The binder covers a surface of a PAS domain-containing protein from Alphaproteobacteria where a tryptophan, prolines and other nonpolar side chains lie beside exposed backbone and charged residues. Every structure described here is a computed model of the complex, and every outcome is predicted from such models rather than measured.

Target sequence: MTFRSIESSEIPVLHPVAHIRDGWAGFAGNAGIAPWSNFDPVDYPYVLPWVMLLRQEDPADAERLRYVICGDGCRKTFGMSYQGKLFGEDLPESVVAQRKIEFQNIREGRGPLYSVTPLPIANREFIDIYRGVFGFSSDGTSVDRYLLVVAPLNVQVPARQPQMRARA

Starting binder sequence: MTFEEFREKLKKLYDEDASEEEIKDLIISYYGQDPNDENNEAAKELWKEYLDMIREKKKKRKKQ

Modelled complex:
Amino acid sequence: MTFRSIESSEIPVLHPVAHIRDGWAGFAGNAGIAPWSNFDPVDYPYVLPWVMLLRQEDPADAERLRYVICGDGCRKTFGMSYQGKLFGEDLPESVVAQRKIEFQNIREGRGPLYSVTPLPIANREFIDIYRGVFGFSSDGTSVDRYLLVVAPLNVQVPARQPQMRARA
Amino acid sequence: MTFEEFREKLKKLYDEDASEEEIKDLIISYYGQDPNDENNEAAKELWKEYLDMIREKKKKRKKQ
Repeated sequence: MTFRSIESSEIPVLHPVAHIRDGWAGFAGNAGIAPWSNFDPVDYPYVLPWVMLLRQEDPADAERLRYVICGDGCRKTFGMSYQGKLFGEDLPESVVAQRKIEFQNIREGRGPLYSVTPLPIANREFIDIYRGVFGFSSDGTSVDRYLLVVAPLNVQVPARQPQMRARA
Repeated sequence: MTFEEFREKLKKLYDEDASEEEIKDLIISYYGQDPNDENNEAAKELWKEYLDMIREKKKKRKKQ
């Protein structure tokens, strides 16, 4: 199989991507970019292992993105943690180019974006993954965080849980 | 990252007047390791305590 952009409905309801997909209207309404303040990570404990978070480091360079978070599920799937790395250093050039097109669409408010692809890692291409790309803004105007949810096709996680004030 | 390291980093961020957004990044990183870690409930409770302290600090500054 090769990289394929897909409709959100193709992603199974218990896949990690589906949980953020299903929460998107709560973060963003009908918009393609959400306020970062509207994302509450404690609502998604079973999704966070499948998250890589990219942050724009330099306001003048929208393509300079750093992995500030790499969930342990992603680390195990990719065979390495991307945390601390710049986006693009450990991926094939054609994959980087394709992902940059996605990030531009996110910045222009055309997200969220969904896809299915073989893992673009040597000797791991037999692993097929769903991907969701979700753009967030800290200042209310421009995307400065990209929440990537990435997991093998067959991963299922529990539904999100309510706020944890109900501890007993 | 261990729970002790998480706690120390959270305290350091608070002492340095870190924003709610910065401590959000920290809890995401901790939860992203193992959703079944027995310390996850304690990490969440501690993180929420620091959020409350940050918010109360802002209320006192506005009131005064």

The 64-residue starting minibinder lays helix 2 across target W36, P41, P45, L48 and I69, with binder D25 forming salt bridges to target R55 and R145. The following loop meets target Y46 and P49, and helix 3 rests on target V42. Each mutant is made from the running best, initially this design, and compared with it.

## Mutant 1: G32F

What happens when G32F puts an aromatic ring on binder helix 2?

Prediction: The mutant is expected to be a much weaker binder and is discarded. Binder G32 makes a backbone hydrogen bond with target D72, whereas the mutant cannot be placed reliably on the target. So close an approach probably leaves no room for phenylalanine.

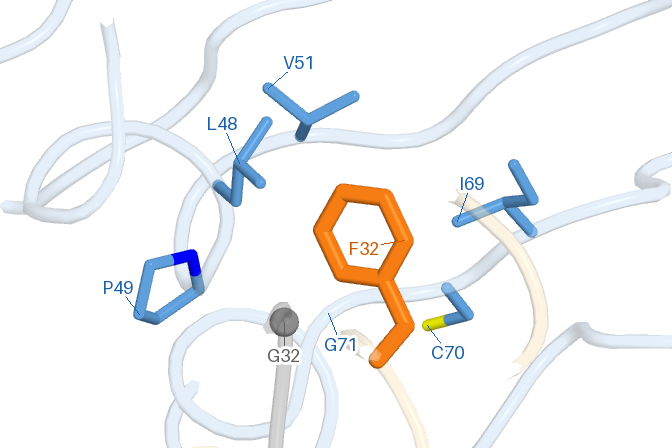
G32F, with the old residue in gray, the new in orange, and target residues including L48, P49 and I69 in blue. Only one of the repeated predictions is pictured each time, with dashes for its possible hydrogen bonds; a bond that most other predictions lack is treated as absent in the text.

## Mutant 2: I27P and E45L

How does the binder fare with I27P in helix 2 and E45L in helix 3?

Prediction: It is a far poorer predicted binder, so neither is kept. Binder I27 only grazes target P41 and V42, and binder E45 has no lasting contact, yet the mutant finds no dependable binding position. Proline may disrupt helix 2, though the substitutions are not tested separately.

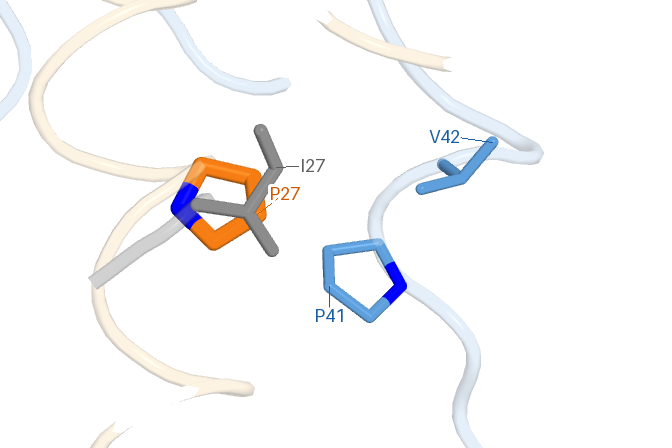
I27P beside target P41 and V42.

## Mutant 3: K24M

What follows when K24M removes a charge from binder helix 2?

Prediction: A weaker binder is expected, and the starting design stays. Binder K24 hydrogen-bonds to the backbone of target W36 and F39 and lies against W36 and P41. The mutant's placement is uncertain, plausibly because methionine keeps the long chain but lacks the amine that donates those bonds.

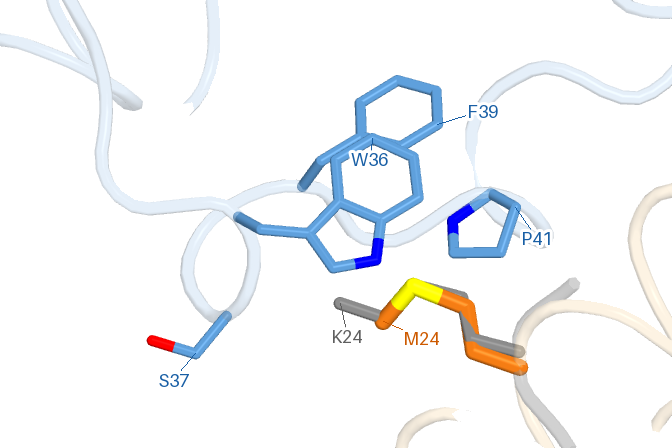
K24M near target W36, F39 and P41.

## Mutant 4: G32A and W47Y

What do G32A in binder helix 2 and W47Y in helix 3 do together?

Prediction: They give a much better predicted binder, which becomes the running best. Binder A32 retains the backbone bond to target D72. Binder Y47 keeps target V42 but gives up target P41, which binder I27 and Y31 now cover. Binder E21 gains a salt bridge to target R145, while binder D25 loses its bridges. Alanine may steady the helix, and the smaller ring may let its neighbors settle closer, but neither can be credited alone.

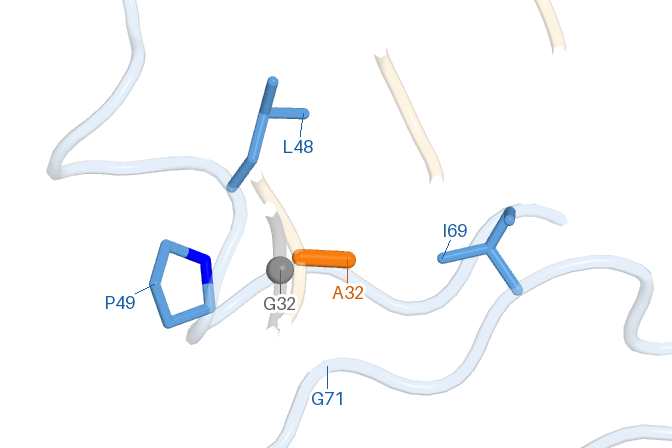
G32A with target L48, P49, I69 and G71.

## Mutant 5: E21D and K24Q

Suppose E21D and K24Q shorten side chains on binder helix 2: what results?

Prediction: The result is expected to be a far weaker binder and is set aside. Binder D21 rests on target W36 instead of pairing with R145. Binder Q24 keeps the bond to target F39's backbone but loses the one to W36. Either change could loosen this end of the helix.

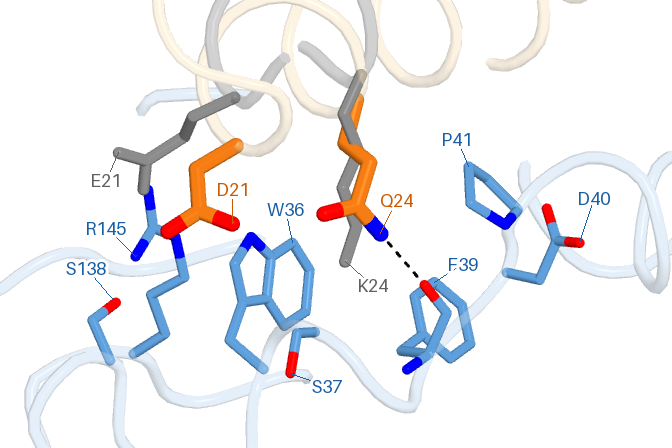
K24Q and E21D near target W36, F39, P41 and R145.

## Mutant 6: E21D

What does E21D do to the binder on its own?

Prediction: It makes a much poorer predicted binder, so E21 stays. Binder D21 still forms a salt bridge with target R145, but binder K24 stops packing against target F39, and binder D34 loses target D72 and K76. Binder D25 and I28 gain target R55 and L48, respectively. Perhaps the shorter acid reaches its partner only by disturbing the fit elsewhere.

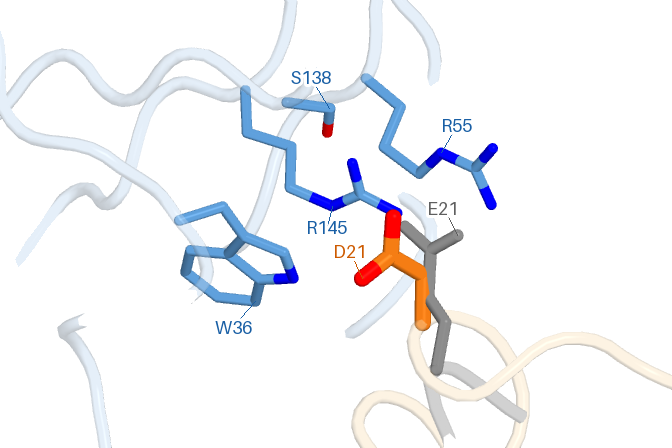
E21D among target W36, R55, S138 and R145.

## Mutant 7: I27L and S29A

How do I27L and S29A, both in helix 2, affect the binder?

Prediction: Expected binding is about the same, and neither is adopted. Binder L27 keeps target P41 and adds V42, which binder Y31 gives up. Binder A29, like the serine, only brushes target I69. Packing seems to be redistributed with little net gain.

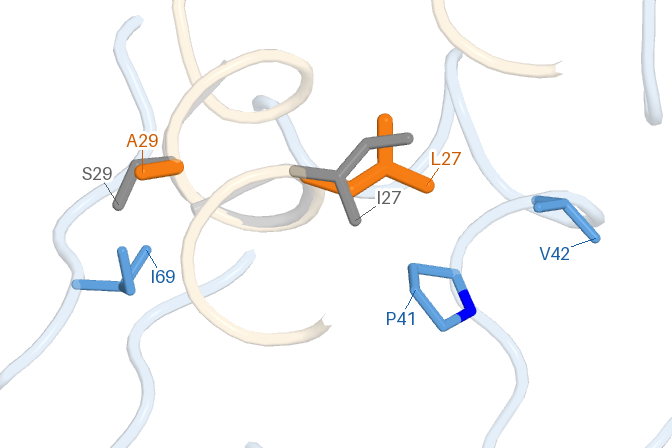
I27L and S29A with target P41, V42 and I69.

## Mutant 8: K24Q

What comes of K24Q alone in binder helix 2?

Prediction: This is a poorer predicted binder, so K24 remains. Binder Q24 hydrogen-bonds to target W36 and the F39 backbone, but lacks lysine's bond to the W36 backbone and its packing against F39. A longer, charged donor probably suits these backbone carbonyls better.

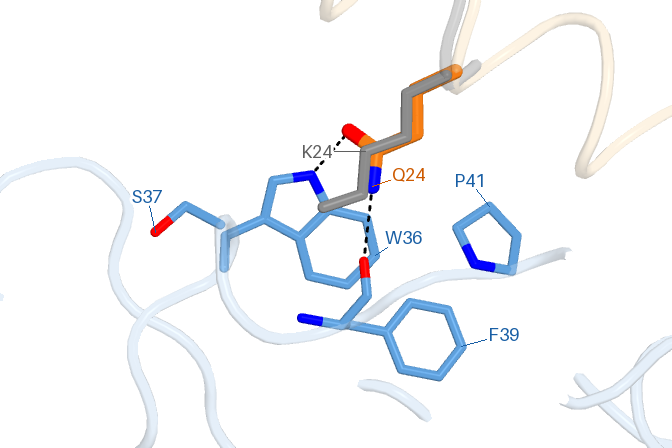
K24Q beside target W36, S37, F39 and P41.

## Mutant 9: K48R

What if K48R exchanges one positive side chain for another in binder helix 3?

Prediction: Predicted binding is essentially unchanged, and the running best stands. Neither residue holds a stable contact with the target, which likely explains the indifference. Binder K44 no longer sits near the like-charged target R160, with no evident benefit.

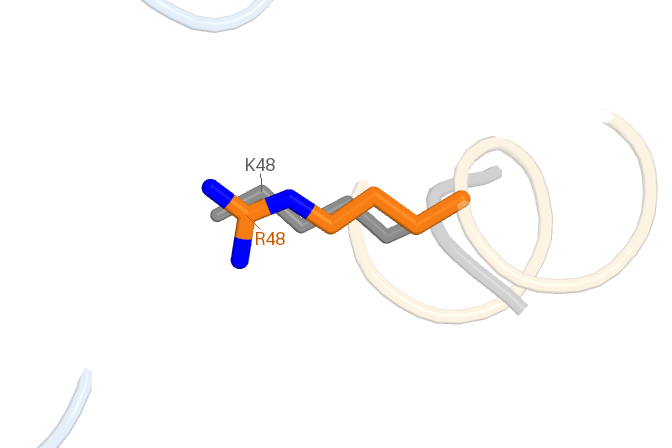
K48R, with no target residue close enough to draw.

## Mutant 10: E21D and K44E

How does the binder respond to E21D combined with K44E, a charge reversal in helix 3?

Prediction: It is expected to be a much weaker binder, and both are dropped. Binder E44 keeps target V42, turns a like-charge encounter with target R160 into a salt bridge, and hydrogen-bonds to target Q163. Binder D21, however, trades target R145 for W36. The new bonds apparently cannot offset E21D, and the effect of K44E alone is unknown.

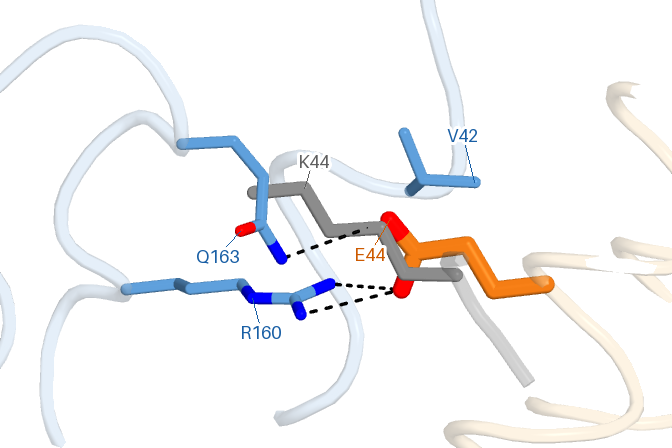
K44E with target V42, R160 and Q163.

## Mutant 11: Y31V and Y47L

What happens when Y31V in binder helix 2 and Y47L in helix 3 replace rings with aliphatic groups?

Prediction: A far poorer predicted binder results, so both tyrosines stay. Binder Y31 spans target P41, V42, P45 and L48, and binder Y47 covers target V42. Without them, no convincing complex emerges. Smaller side chains probably cannot cover this patch, although the cost cannot be divided between them.

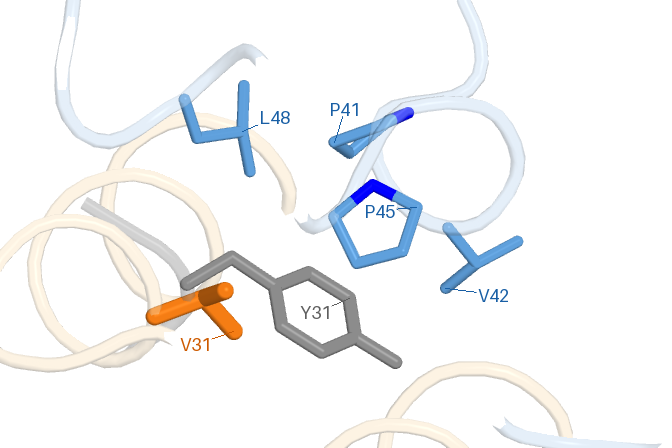
Y31V near target P41, V42, P45 and L48.

## Mutant 12: Y31R and D37N

What is the effect of Y31R in binder helix 2 with D37N in helix 3?

Prediction: The pair is expected to give a much weaker binder and is not kept. Binder R31 merely skims the patch that tyrosine covers, and binder N37 loses aspartate's hydrogen bond and packing with target Y46. The bridge from binder E21 to target R145 also disappears. Arginine's charge seems ill suited to this nonpolar patch, but either substitution may contribute.

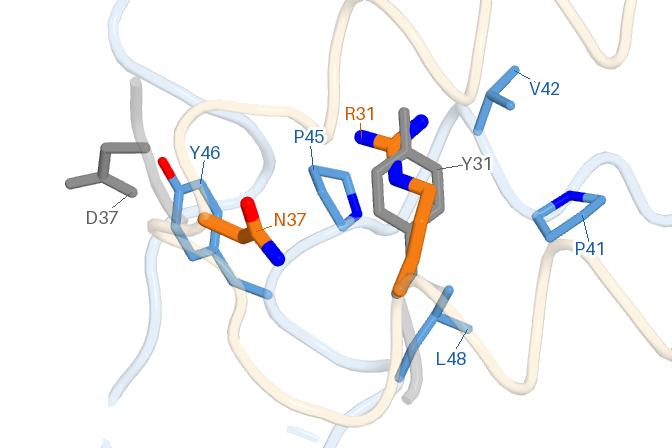
Y31R and D37N with target V42, P45, Y46 and L48.

## Mutant 13: E21S

What if E21S places a small, neutral side chain on binder helix 2?

Prediction: The mutant is a much poorer predicted binder, and E21 is retained. Binder S21 hardly reaches target R145, and the binder shifts, its D25 pairing with target R55 and R145. Together with E21D, this suggests that both the length and the charge of glutamate help position the helix.

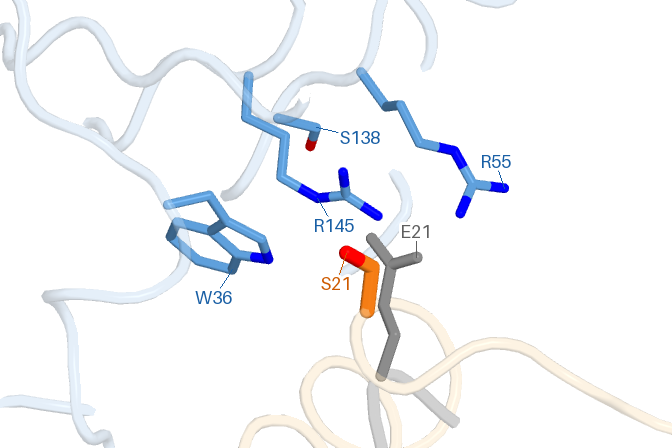
E21S among target W36, R55, S138 and R145.

## Mutant 14: N40I

How does the binder fare when N40I swaps an amide for a hydrocarbon in helix 3?

Prediction: It is expected to be a stronger binder and becomes the running best. Binder N40 scarcely meets target P45 and Y46, whereas I40 packs against both, probably burying more of their rings. Binder D34 gains target P49 and loses D72 and K76, so those polar contacts appear dispensable.

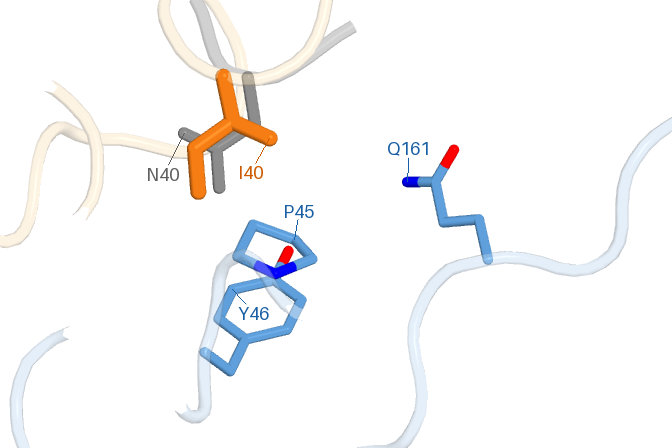
N40I beside target P45, Y46 and Q161.

## Mutant 15: Y31W

What follows when Y31W enlarges a ring on binder helix 2?

Prediction: The design is a poorer predicted binder, so Y31 stays. Binder W31 keeps target P41, P45 and L48 and adds V42, so its own contacts do not explain the decline. Binder D34 moves from target P49 toward the like-charged target D72, and repulsion there may contribute.

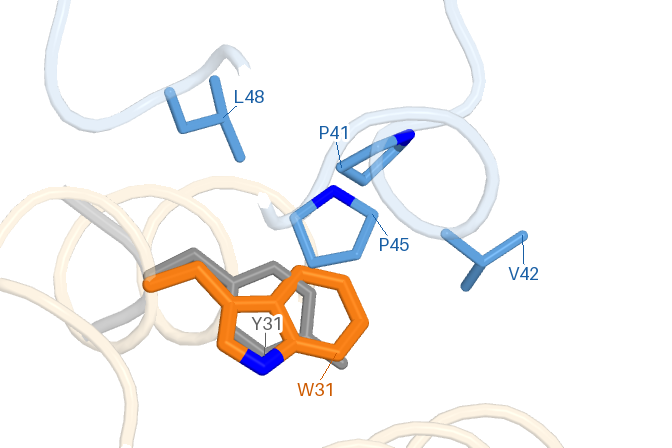
Y31W with target P41, V42, P45 and L48.

## Mutant 16: I28L and Y31H

What do I28L and Y31H, a turn apart on binder helix 2, do together?

Prediction: A far weaker binder is expected, and neither is carried forward. Binder L28 keeps target W36, P41 and I69 and adds L48. Binder H31 holds target P45 and L48 but exchanges P41 for V42. The smaller, more polar ring may cover the patch less well, though leucine's different branching could also matter.

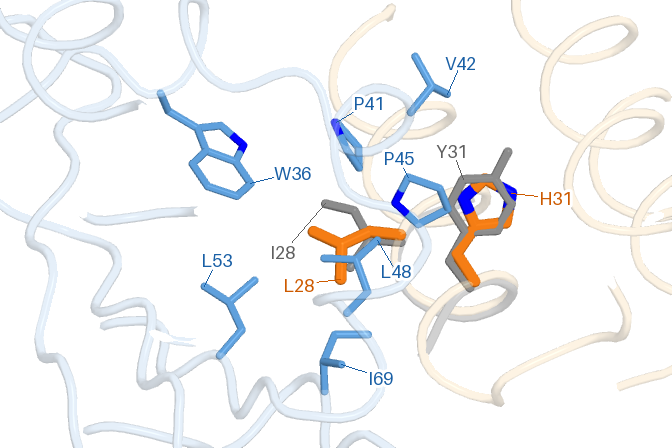
I28L and Y31H near target W36, P41, P45, L48 and I69.

## Mutant 17: A32S and E41P

What results from A32S in binder helix 2 and E41P in helix 3?

Prediction: This is a much poorer predicted binder, leaving the running best in place. Binder S32 keeps the backbone bond to target D72 and gains target L48, while binder position 41 has no persistent contact before or after. Elsewhere, binder E21 loses its bridge to target R145. Proline may distort helix 3, or serine's hydroxyl may fit poorly, and this pair cannot distinguish the two.

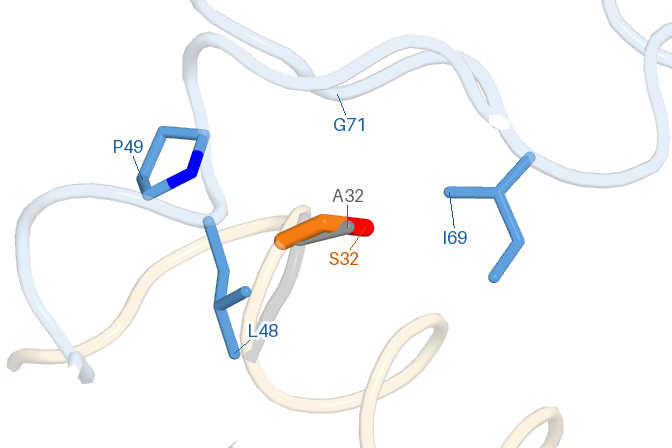
A32S with target L48, P49, I69 and G71.

## What this target wants

The overall best design carries G32A, N40I and W47Y. It is expected to be a far stronger binder than the starting design, and its interface is modeled with confidence.

Final binder sequence: MTFEEFREKLKKLYDEDASEEEIKDLIISYYAQDPNDENIEAAKELYKEYLDMIREKKKKRKKQ

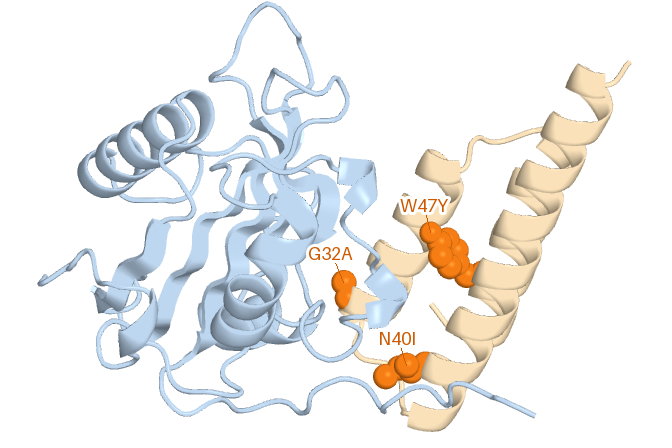
The whole final complex, with the target pale blue, the binder pale orange, and side chains that differ from the start as orange spheres.

On binder helix 2, the predictions favor long, charged side chains at one end: glutamate at 21 to reach target R145, and lysine at 24 to bond with the backbone of target W36 and F39. Further along, they favor nonpolar packing, with binder I27 and I28 around target P41 and binder Y31 across target P41, P45 and L48. Binder position 32 appears to need a small residue, such as alanine, where its backbone meets target D72.

On helix 3, the favored design sets binder D37 against target Y46, and binder K44 and Y47 against target V42. The only gain traced to a single substitution comes from hydrophobic isoleucine at binder position 40, over target P45 and Y46.

The predictions argue against shortening binder E21, replacing K24 with methionine or glutamine, or putting a bulky ring at 32. Every mutant that replaces Y31 or puts proline in a helix also fares worse, although among these only Y31W is tested alone. Added contacts do not by themselves make a better predicted binder, so each substitution is best judged by what happens across the whole interface.